Researcher: The target is an HPt domain-containing protein from Campylobacter.

Target sequence: MGLLEQLEIKYDLDIVGDFLTHFGIMVESLDPLIINLSRKDLFKNNIDELFRIFHNIKSASGFLQLDPIIKLSSLCEDILEEVRSKKNLYESASNELIDWLLLIADQMEIYRRDIENDEIYFHILNPKIIQIPRNLFS

Starting nanobody, numbered sequentially along the chain: QVQLVESGGGLVQAGGSLRLSCAASGSDSIILLMGWYRQAPGKQRDFLAVILSVGITDYADSVKGRFTISRDNAKNTAYLQMNSLKVEDTAVYYCAAITPSNLEEVYWGQGTQVTVSS

Co-folded model of the target and the binder:
């Protein structure tokens, strides 16, 4: 029994449909925001927006008990909270942070497709994601 | 300042098991990442396993299926269950930790000796 079928048995169809629509919109917004963290004029605002997006993904996936999405979004929220707390001391994100967030965005798109294609399991996490960025700013 | 204390090392026969513990103190928050490494004499320090505060884990290929990392977030303690031990597992085992407030710093324990006899 695939992921989408499991959700549709356990939860209201309108709730599952609303989640997939909003999750898709949030995931599609990530790459432009992440890439522009290298721009001094966009850095602070995009950090705040990315934090809000991952917080919203965590909340929405929590309602449906989608553990891999909950864990990944919570990790991103923790890193982005650290970035957000120090953003006024710096002008842009490091390449290390940007590259890591792009890996996160790719993994979220994989999870989105796993649900929409009714896959039996979520794909495994890209192991490079476990290599937490240590240098956050440029 | 985070301090890490490893325990559970010792002498064990090949095929046996040991469980290592790493207790973290001095952190006001949950440790973001806890990991285990080892270093045999004359060799570089090797990655073994890592566990994030959110429960995500990863393992070196050399220990997959034999070693299991776990953690207790309330105690800021990580564990390494080592089964089917081999003479090649003989090394000093180190705990490592990263806090969310200081991602640039890796905290290391002093290490615990594991010796596997044939």
């Amino acid at each position: 029994m695939g992921l989408l079928e499991q959700l549709e048995i356990k939860y209201d169809l309108d709730i599952v449909g609303d989640f997939l629509t909003h999750f898709g919109i949030m995931v599609e917004s990530l790459d432009p925001l992440i890439i522009n963290l290298s721009r001094k004029d966009l850095f602070k605002n995009n950090i705040d927006e990315l934090f809000r997006i991952f917080h919203n993904i965590k909340s929405a996936s929590g309602f449906l008990q989608l553990d891999p999405i909950i864990k990944l979004s919570s990790l991103c929220e923790d890193i982005l909270e650290e970035v957000r707390s120090k953003k006024n001391l710096y002008e842009s994100a490091s390449n290390e942070l940007i590259d890591w967030l792009l890996l996160i965005a790719d993994q979220m798109e994989i999870y989105r497709r796993d649900i929409e294609n009714d896959e039996i399991y979520f794909h495994i996490l890209n192991p490079k994601i476990i290599q937490i960025p240590r240098n956050l700013f440029s | 300042q985070v301090q890490l204390v490893e325990s559970g090392g010792g002498l064990v026969q090949a095929g046996g098991s040991l469980r290592l513990s790493c207790a973290a103190s001095g952190s006001d928050s949950i440790i973001l990442l806890m990991g285990w490494y080892r270093q045999a004499p004359g060799k570089q320090r090797d990655f073994l396993a890592v566990i994030l505060s959110v429960g995500i884990t990863d393992y070196a290929d050399s220990v997959k299926g034999r070693f299991t990392i776990s953690r207790d977030n309330a105690k800021n303690t990580a564990y390494l269950q080592m089964n089917s031990l081999k003479v090649e597992d003989t090394a000093v085992y180190y705990c490592a930790a990263i806090t969310p407030s200081n991602l640039e710093e890796v905290y290391w324990g002093q290490g615990t000796q594991v010796t596997v006899s044939s």

Modeller: Every structure and binding outcome here is a prediction, and nothing has been measured.

Researcher: What does I98L, in CDR3, do?

Modeller: The modelled interface improves, so this variant becomes the parent sequence. Leucine rests against the target's Arg134 just as isoleucine does, while the binder's Leu103 loses touch with the target's Ile79. These contacts do not explain the gain.

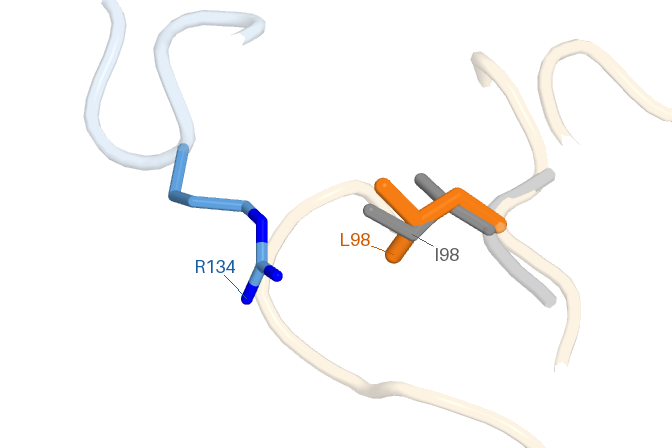
I98L beside the target's Arg134, with the old side chain gray, the new one orange and target residues blue. The close-ups each come from a single predicted structure, whose polar contacts are dashed; the text counts only contacts that most of the models share.

Researcher: With Leu98 in place, what about L32W in CDR1?

Modeller: Predicted binding is greatly reduced. Leu32 lies against the target's Ile132, but with tryptophan the nanobody cannot be placed reliably. Both side chains are hydrophobic, so the much larger ring system is the likely problem.

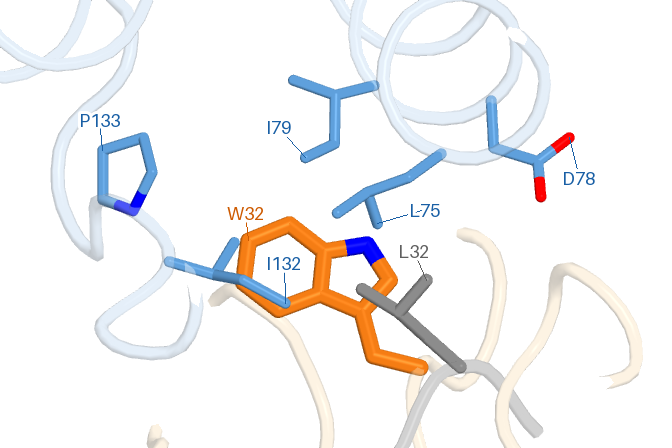
L32W with the target's Leu75, Asp78, Ile79, Ile132 and Pro133.

Researcher: And L52Y, in CDR2?

Modeller: That variant is a far poorer predicted binder. Leu52 makes a leucine-to-leucine contact with the target's Leu75, whereas the tyrosine version has no trustworthy pose. A rigid ring tipped with a hydroxyl probably fits this nonpolar spot badly.

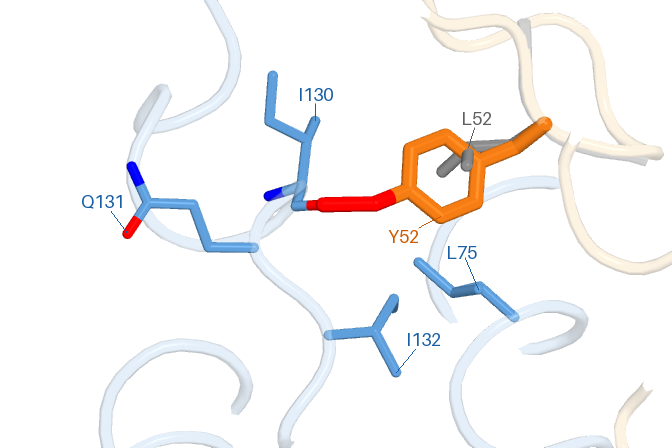
L52Y with the target's Leu75, Ile130, Gln131 and Ile132.

Researcher: How does S101T in CDR3 fare?

Modeller: Predicted binding is essentially unchanged, and the parent sequence keeps serine. Both residues only graze the target's Glu82 and Lys86. Threonine retains the hydroxyl and adds just a methyl group, which seems to matter little at the edge of the interface.

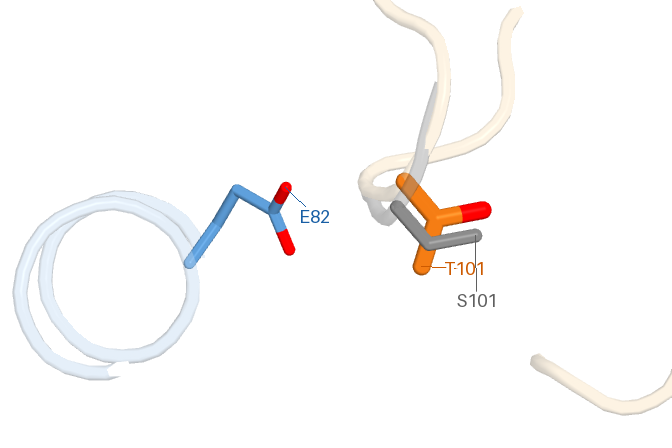
S101T near the target's Glu82.

Researcher: What happens with V106W, further along that loop?

Modeller: Computed binding stays about level, so valine remains. Tryptophan, like valine, merely brushes the target's Arg134. There appears to be room for the ring, but its extra surface finds little to bury itself against.

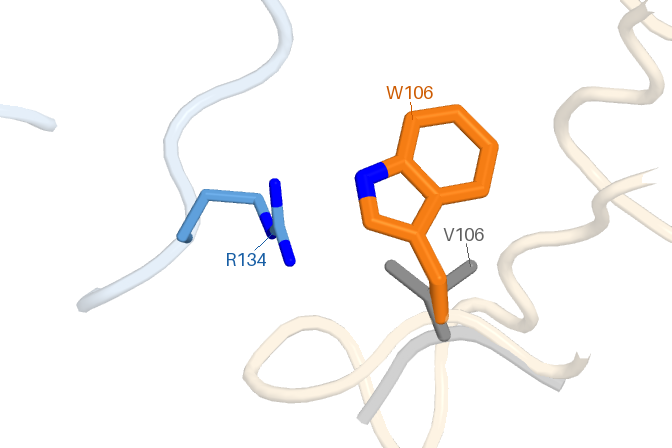
V106W near the target's Arg134.

Researcher: Back at position 98, what does L98T give?

Modeller: Predicted binding hardly moves, and leucine stays. The shorter threonine gives up the contact with the target's Arg134 and finds no lasting partner, while the binder's Leu103 picks up the target's Ile132. Either that compensates, or the lost contact contributes little.

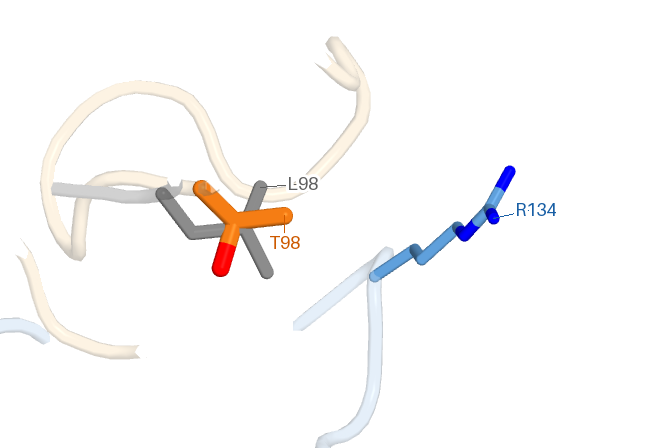
L98T near the target's Arg134.

Researcher: What about I56L in CDR2?

Modeller: It is expected to be a weaker binder. Ile56 touches the target's Lys71, Leu125 and Ile130. Leucine keeps Lys71 and Leu125 but misses Ile130, although the binder's Leu52 gains the target's Ile132. Since the two residues are isomers, shape is the likely cause, with isoleucine's branch near the backbone better placed for this surface.

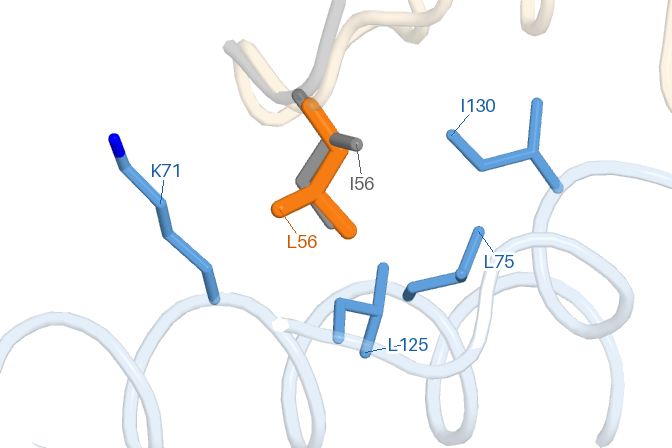
I56L with the target's Lys71, Leu75, Leu125 and Ile130.

Researcher: How does the CDR3 change L103G turn out?

Modeller: The modelled interface deteriorates sharply. Leu103 nestles against the target's Arg134 and Leu136, and with glycine no dependable pose emerges. Glycine removes the hydrophobic side chain and makes the loop more flexible, and either effect could undo this anchor.

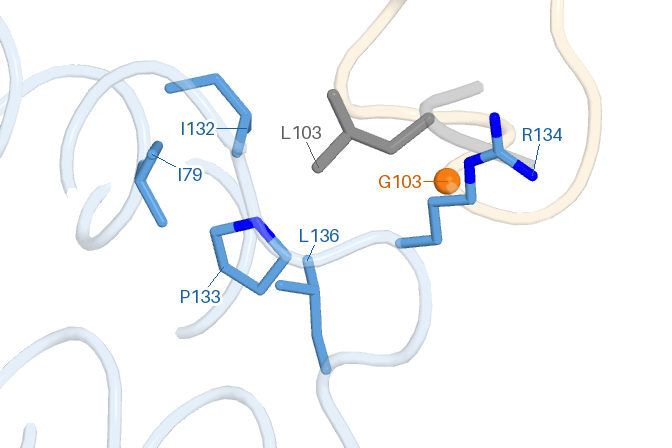
L103G with the target's Ile79, Ile132, Pro133, Arg134 and Leu136.

Researcher: What is the effect of V54I in CDR2?

Modeller: Computed binding goes down. Val54 sits against Lys71, Ser74 and Leu75 on a target helix, while the isoleucine variant has an uncertain placement. Only one carbon is added, which suggests that space against this helix is tight.

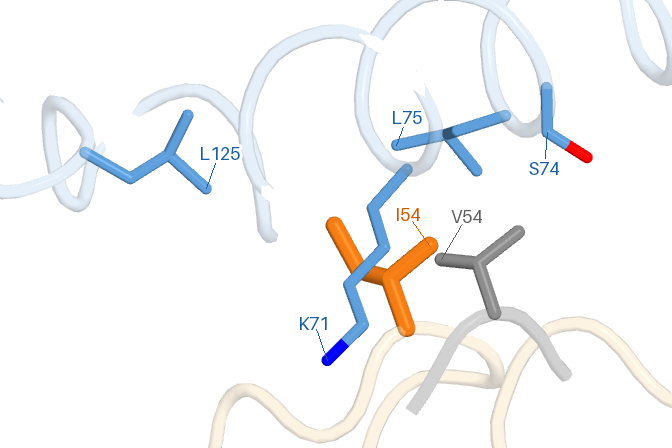
V54I with the target's Lys71, Ser74, Leu75 and Leu125.

Researcher: And V54D, at the same position?

Modeller: Predicted binding is much reduced. Valine's helix contacts give way to a model with no reliable pose. Aspartate might seem a natural partner for the target's Lys71, but a carboxylate is costly to strip of water, and burying it beside the target's Leu75 probably outweighs any attraction.

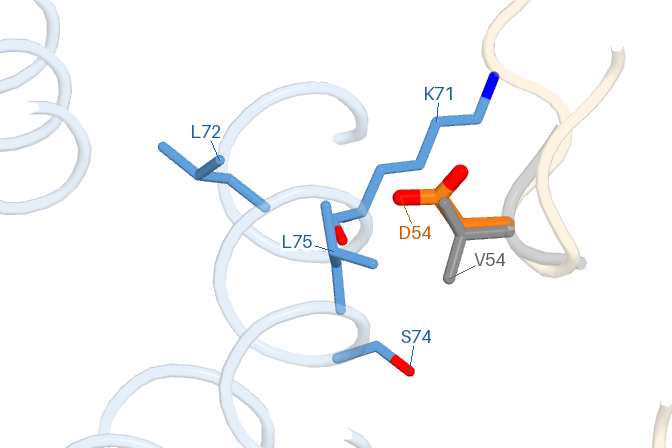
V54D laid onto the parent sequence's pose, with the target's Lys71, Leu72, Ser74 and Leu75.

Researcher: What does D58N do, also in CDR2?

Modeller: This variant is expected to be a much weaker binder. Asp58 lies against the target's Ile130, and with asparagine the complex is no longer confidently modelled. The side chains are similar in size, so the charge or hydrogen-bonding pattern may matter, but the Ile130 contact does not explain why.

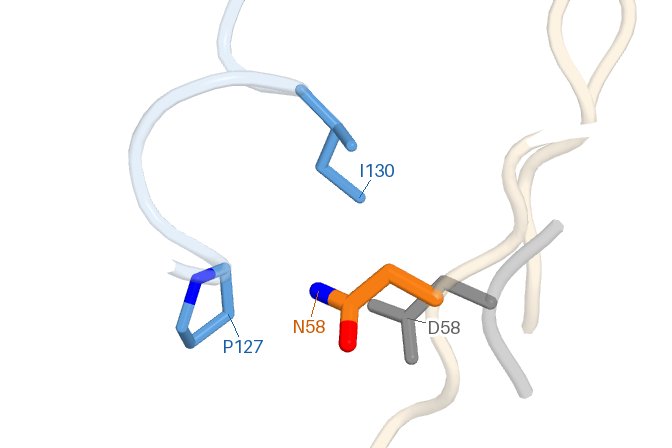
D58N with the target's Pro127 and Ile130.

Researcher: Returning to CDR3, what about S101Y?

Modeller: Computed binding drops steeply. Serine only skims the target's Glu82 and Lys86, yet tyrosine leaves the nanobody without a convincing pose. As threonine is tolerated, the ring's bulk is the likely trouble. A light contact need not mean there is spare room.

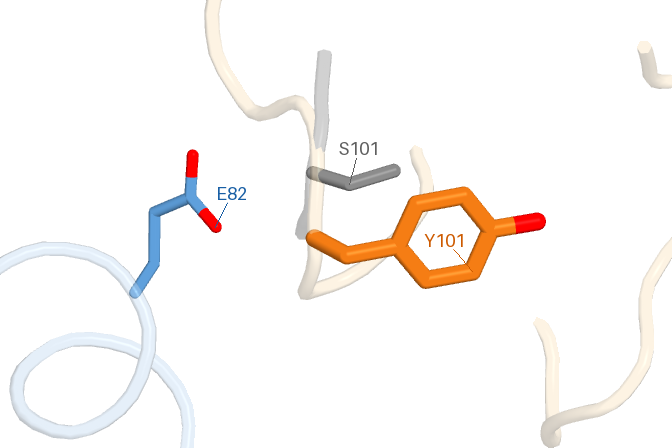
S101Y near the target's Glu82.

Researcher: How does L98R compare with the parent sequence?

Modeller: It is a better predicted binder and becomes the new parent sequence. Where leucine leans on the target's Arg134, arginine lies along the target's Ile132 and hydrogen-bonds to the backbone of Ile132 and Pro133. The binder's Leu103 also gains the target's Ile132, and its Glu104 forms a backbone hydrogen bond with the target's Arg134.

Arginine's long side chain ends in hydrogen-bond donors, which suit the exposed carbonyls of a loop. Isoleucine and leucine have no such donors, and threonine is probably too short to reach.

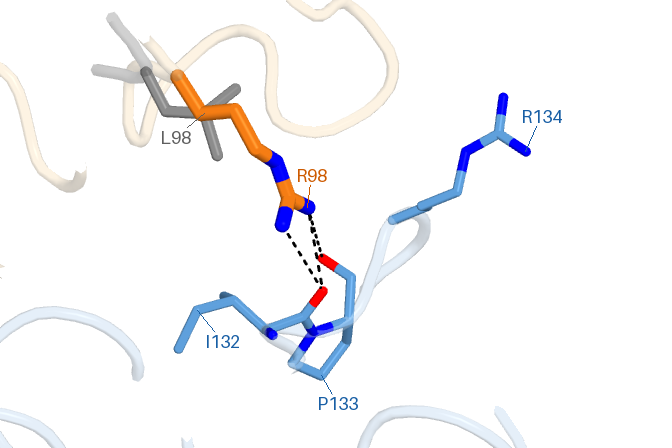
L98R with the target's Ile132, Pro133 and Arg134.

Researcher: With Arg98 carried forward, what does V54Y do?

Modeller: The modelled interface deteriorates badly. Tyrosine keeps valine's contacts with the target's Lys71, Ser74 and Leu75, and adds a contact and hydrogen bond with Asp78. In CDR3, however, Leu103 trades the target's Ile132 and Arg134 for Ile79, and the binder's Arg98 comes close to the target's Arg134, positive against positive. The large ring seems to shift the nanobody, so a local gain comes at a greater cost elsewhere.

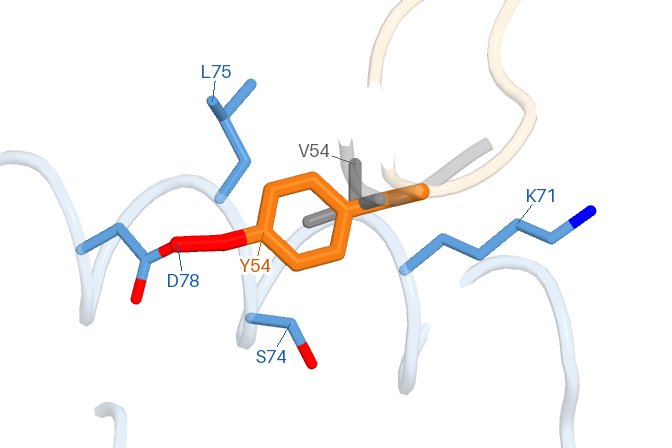
V54Y with the target's Lys71, Ser74, Leu75 and Asp78.

Researcher: And V54S?

Modeller: Predicted binding is about the same, so valine is retained. Serine touches the same helix residues and hydrogen-bonds to the backbone of the target's Lys71. The binder's Ser53 gains a hydrogen bond to the target's Asp78, while its Ile56 and Pro100 meet the target's Leu75 and Glu82, respectively.

In exchange, the binder's Arg98 loses its hydrogen bond to the target's Pro133, and Glu104 loses its bond to the target's Arg134. These shifts appear to cancel. Across all the variants at position 54, being small and uncharged seems to matter more than being hydrophobic.

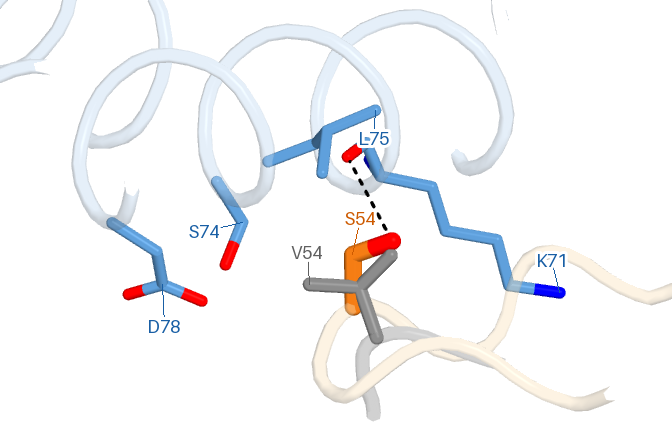
V54S with the target's Lys71, Ser74, Leu75 and Asp78.

Researcher: What comes of L33N in CDR1?

Modeller: It is a much poorer predicted binder. Leu33 only lightly touches the target's Ile130 and Ile132. Asparagine holds no steady contact, and the binder's Leu103 loses the target's Ile132. Leucine may support the neighbouring loops around this hydrophobic patch in a way that a polar amide cannot.

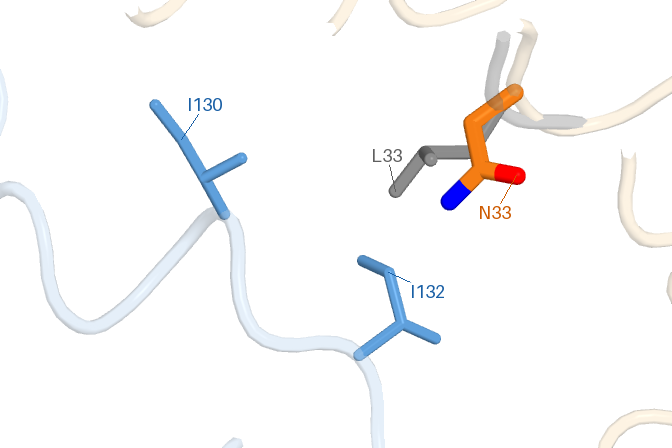
L33N with the target's Ile130 and Ile132.

Researcher: What about P100L in CDR3?

Modeller: Computed binding goes up substantially, and the change is kept. Proline just grazes the target's Glu82, whereas leucine settles against Asp78, Ile79 and Glu82 on the helix. In CDR1, Leu32 gains the target's Leu75 and Leu33 makes firmer contact with the target's Ile132.

Leucine probably covers Ile79 and the carbon portions of the flanking acidic side chains, which proline's compact ring cannot reach. Releasing proline's backbone constraint may also help the loop settle.

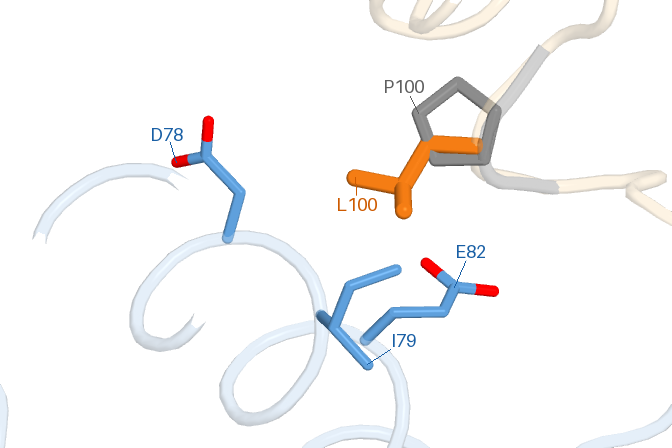
P100L with the target's Asp78, Ile79 and Glu82.

Researcher: Which design comes out best overall?

Modeller: The one that differs from the start by I98R and P100L. It has a confidently modelled interface and is expected to be a far stronger binder than the starting nanobody.

Its sequence is: QVQLVESGGGLVQAGGSLRLSCAASGSDSIILLMGWYRQAPGKQRDFLAVILSVGITDYADSVKGRFTISRDNAKNTAYLQMNSLKVEDTAVYYCAARTLSNLEEVYWGQGTQVTVSS

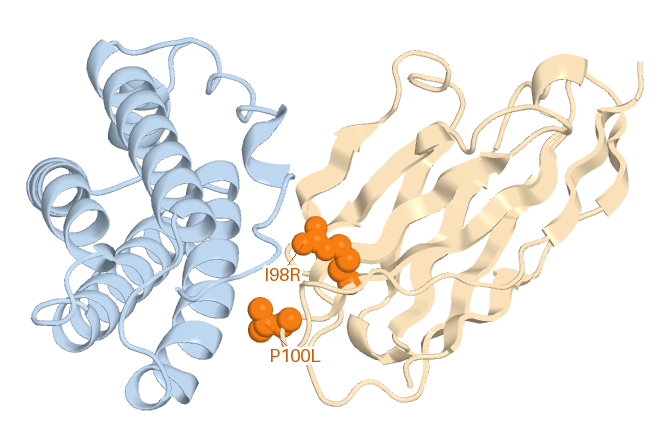
The whole final complex, with the target pale blue, the binder pale orange and the side chains that differ from the start as orange spheres.

Researcher: What does this target want from a binder?

Modeller: The predictions favor aliphatic side chains of well-matched size over the target's helix around Leu75 and Ile79 and its stretch from Ile130 to Leu136. Leucine suits binder positions 32, 33, 52, 100 and 103, and isoleucine suits 56. Position 54 needs something small and uncharged, such as valine or serine, against the helix.

For polar contacts, they favor arginine at 98 bonding to the backbone of the target's Ile132 and Pro133, with the backbone of the binder's Glu104 pairing with the target's Arg134. Asp58 is best retained, though the reason is unclear. Position 101 accepts serine or threonine, and 106 tolerates even tryptophan without benefit.

The predictions argue against large aromatic rings at 32, 52, 54 and 101, a negative charge or even isoleucine's extra carbon at 54, a polar amide at 33, and removing the side chain at 103.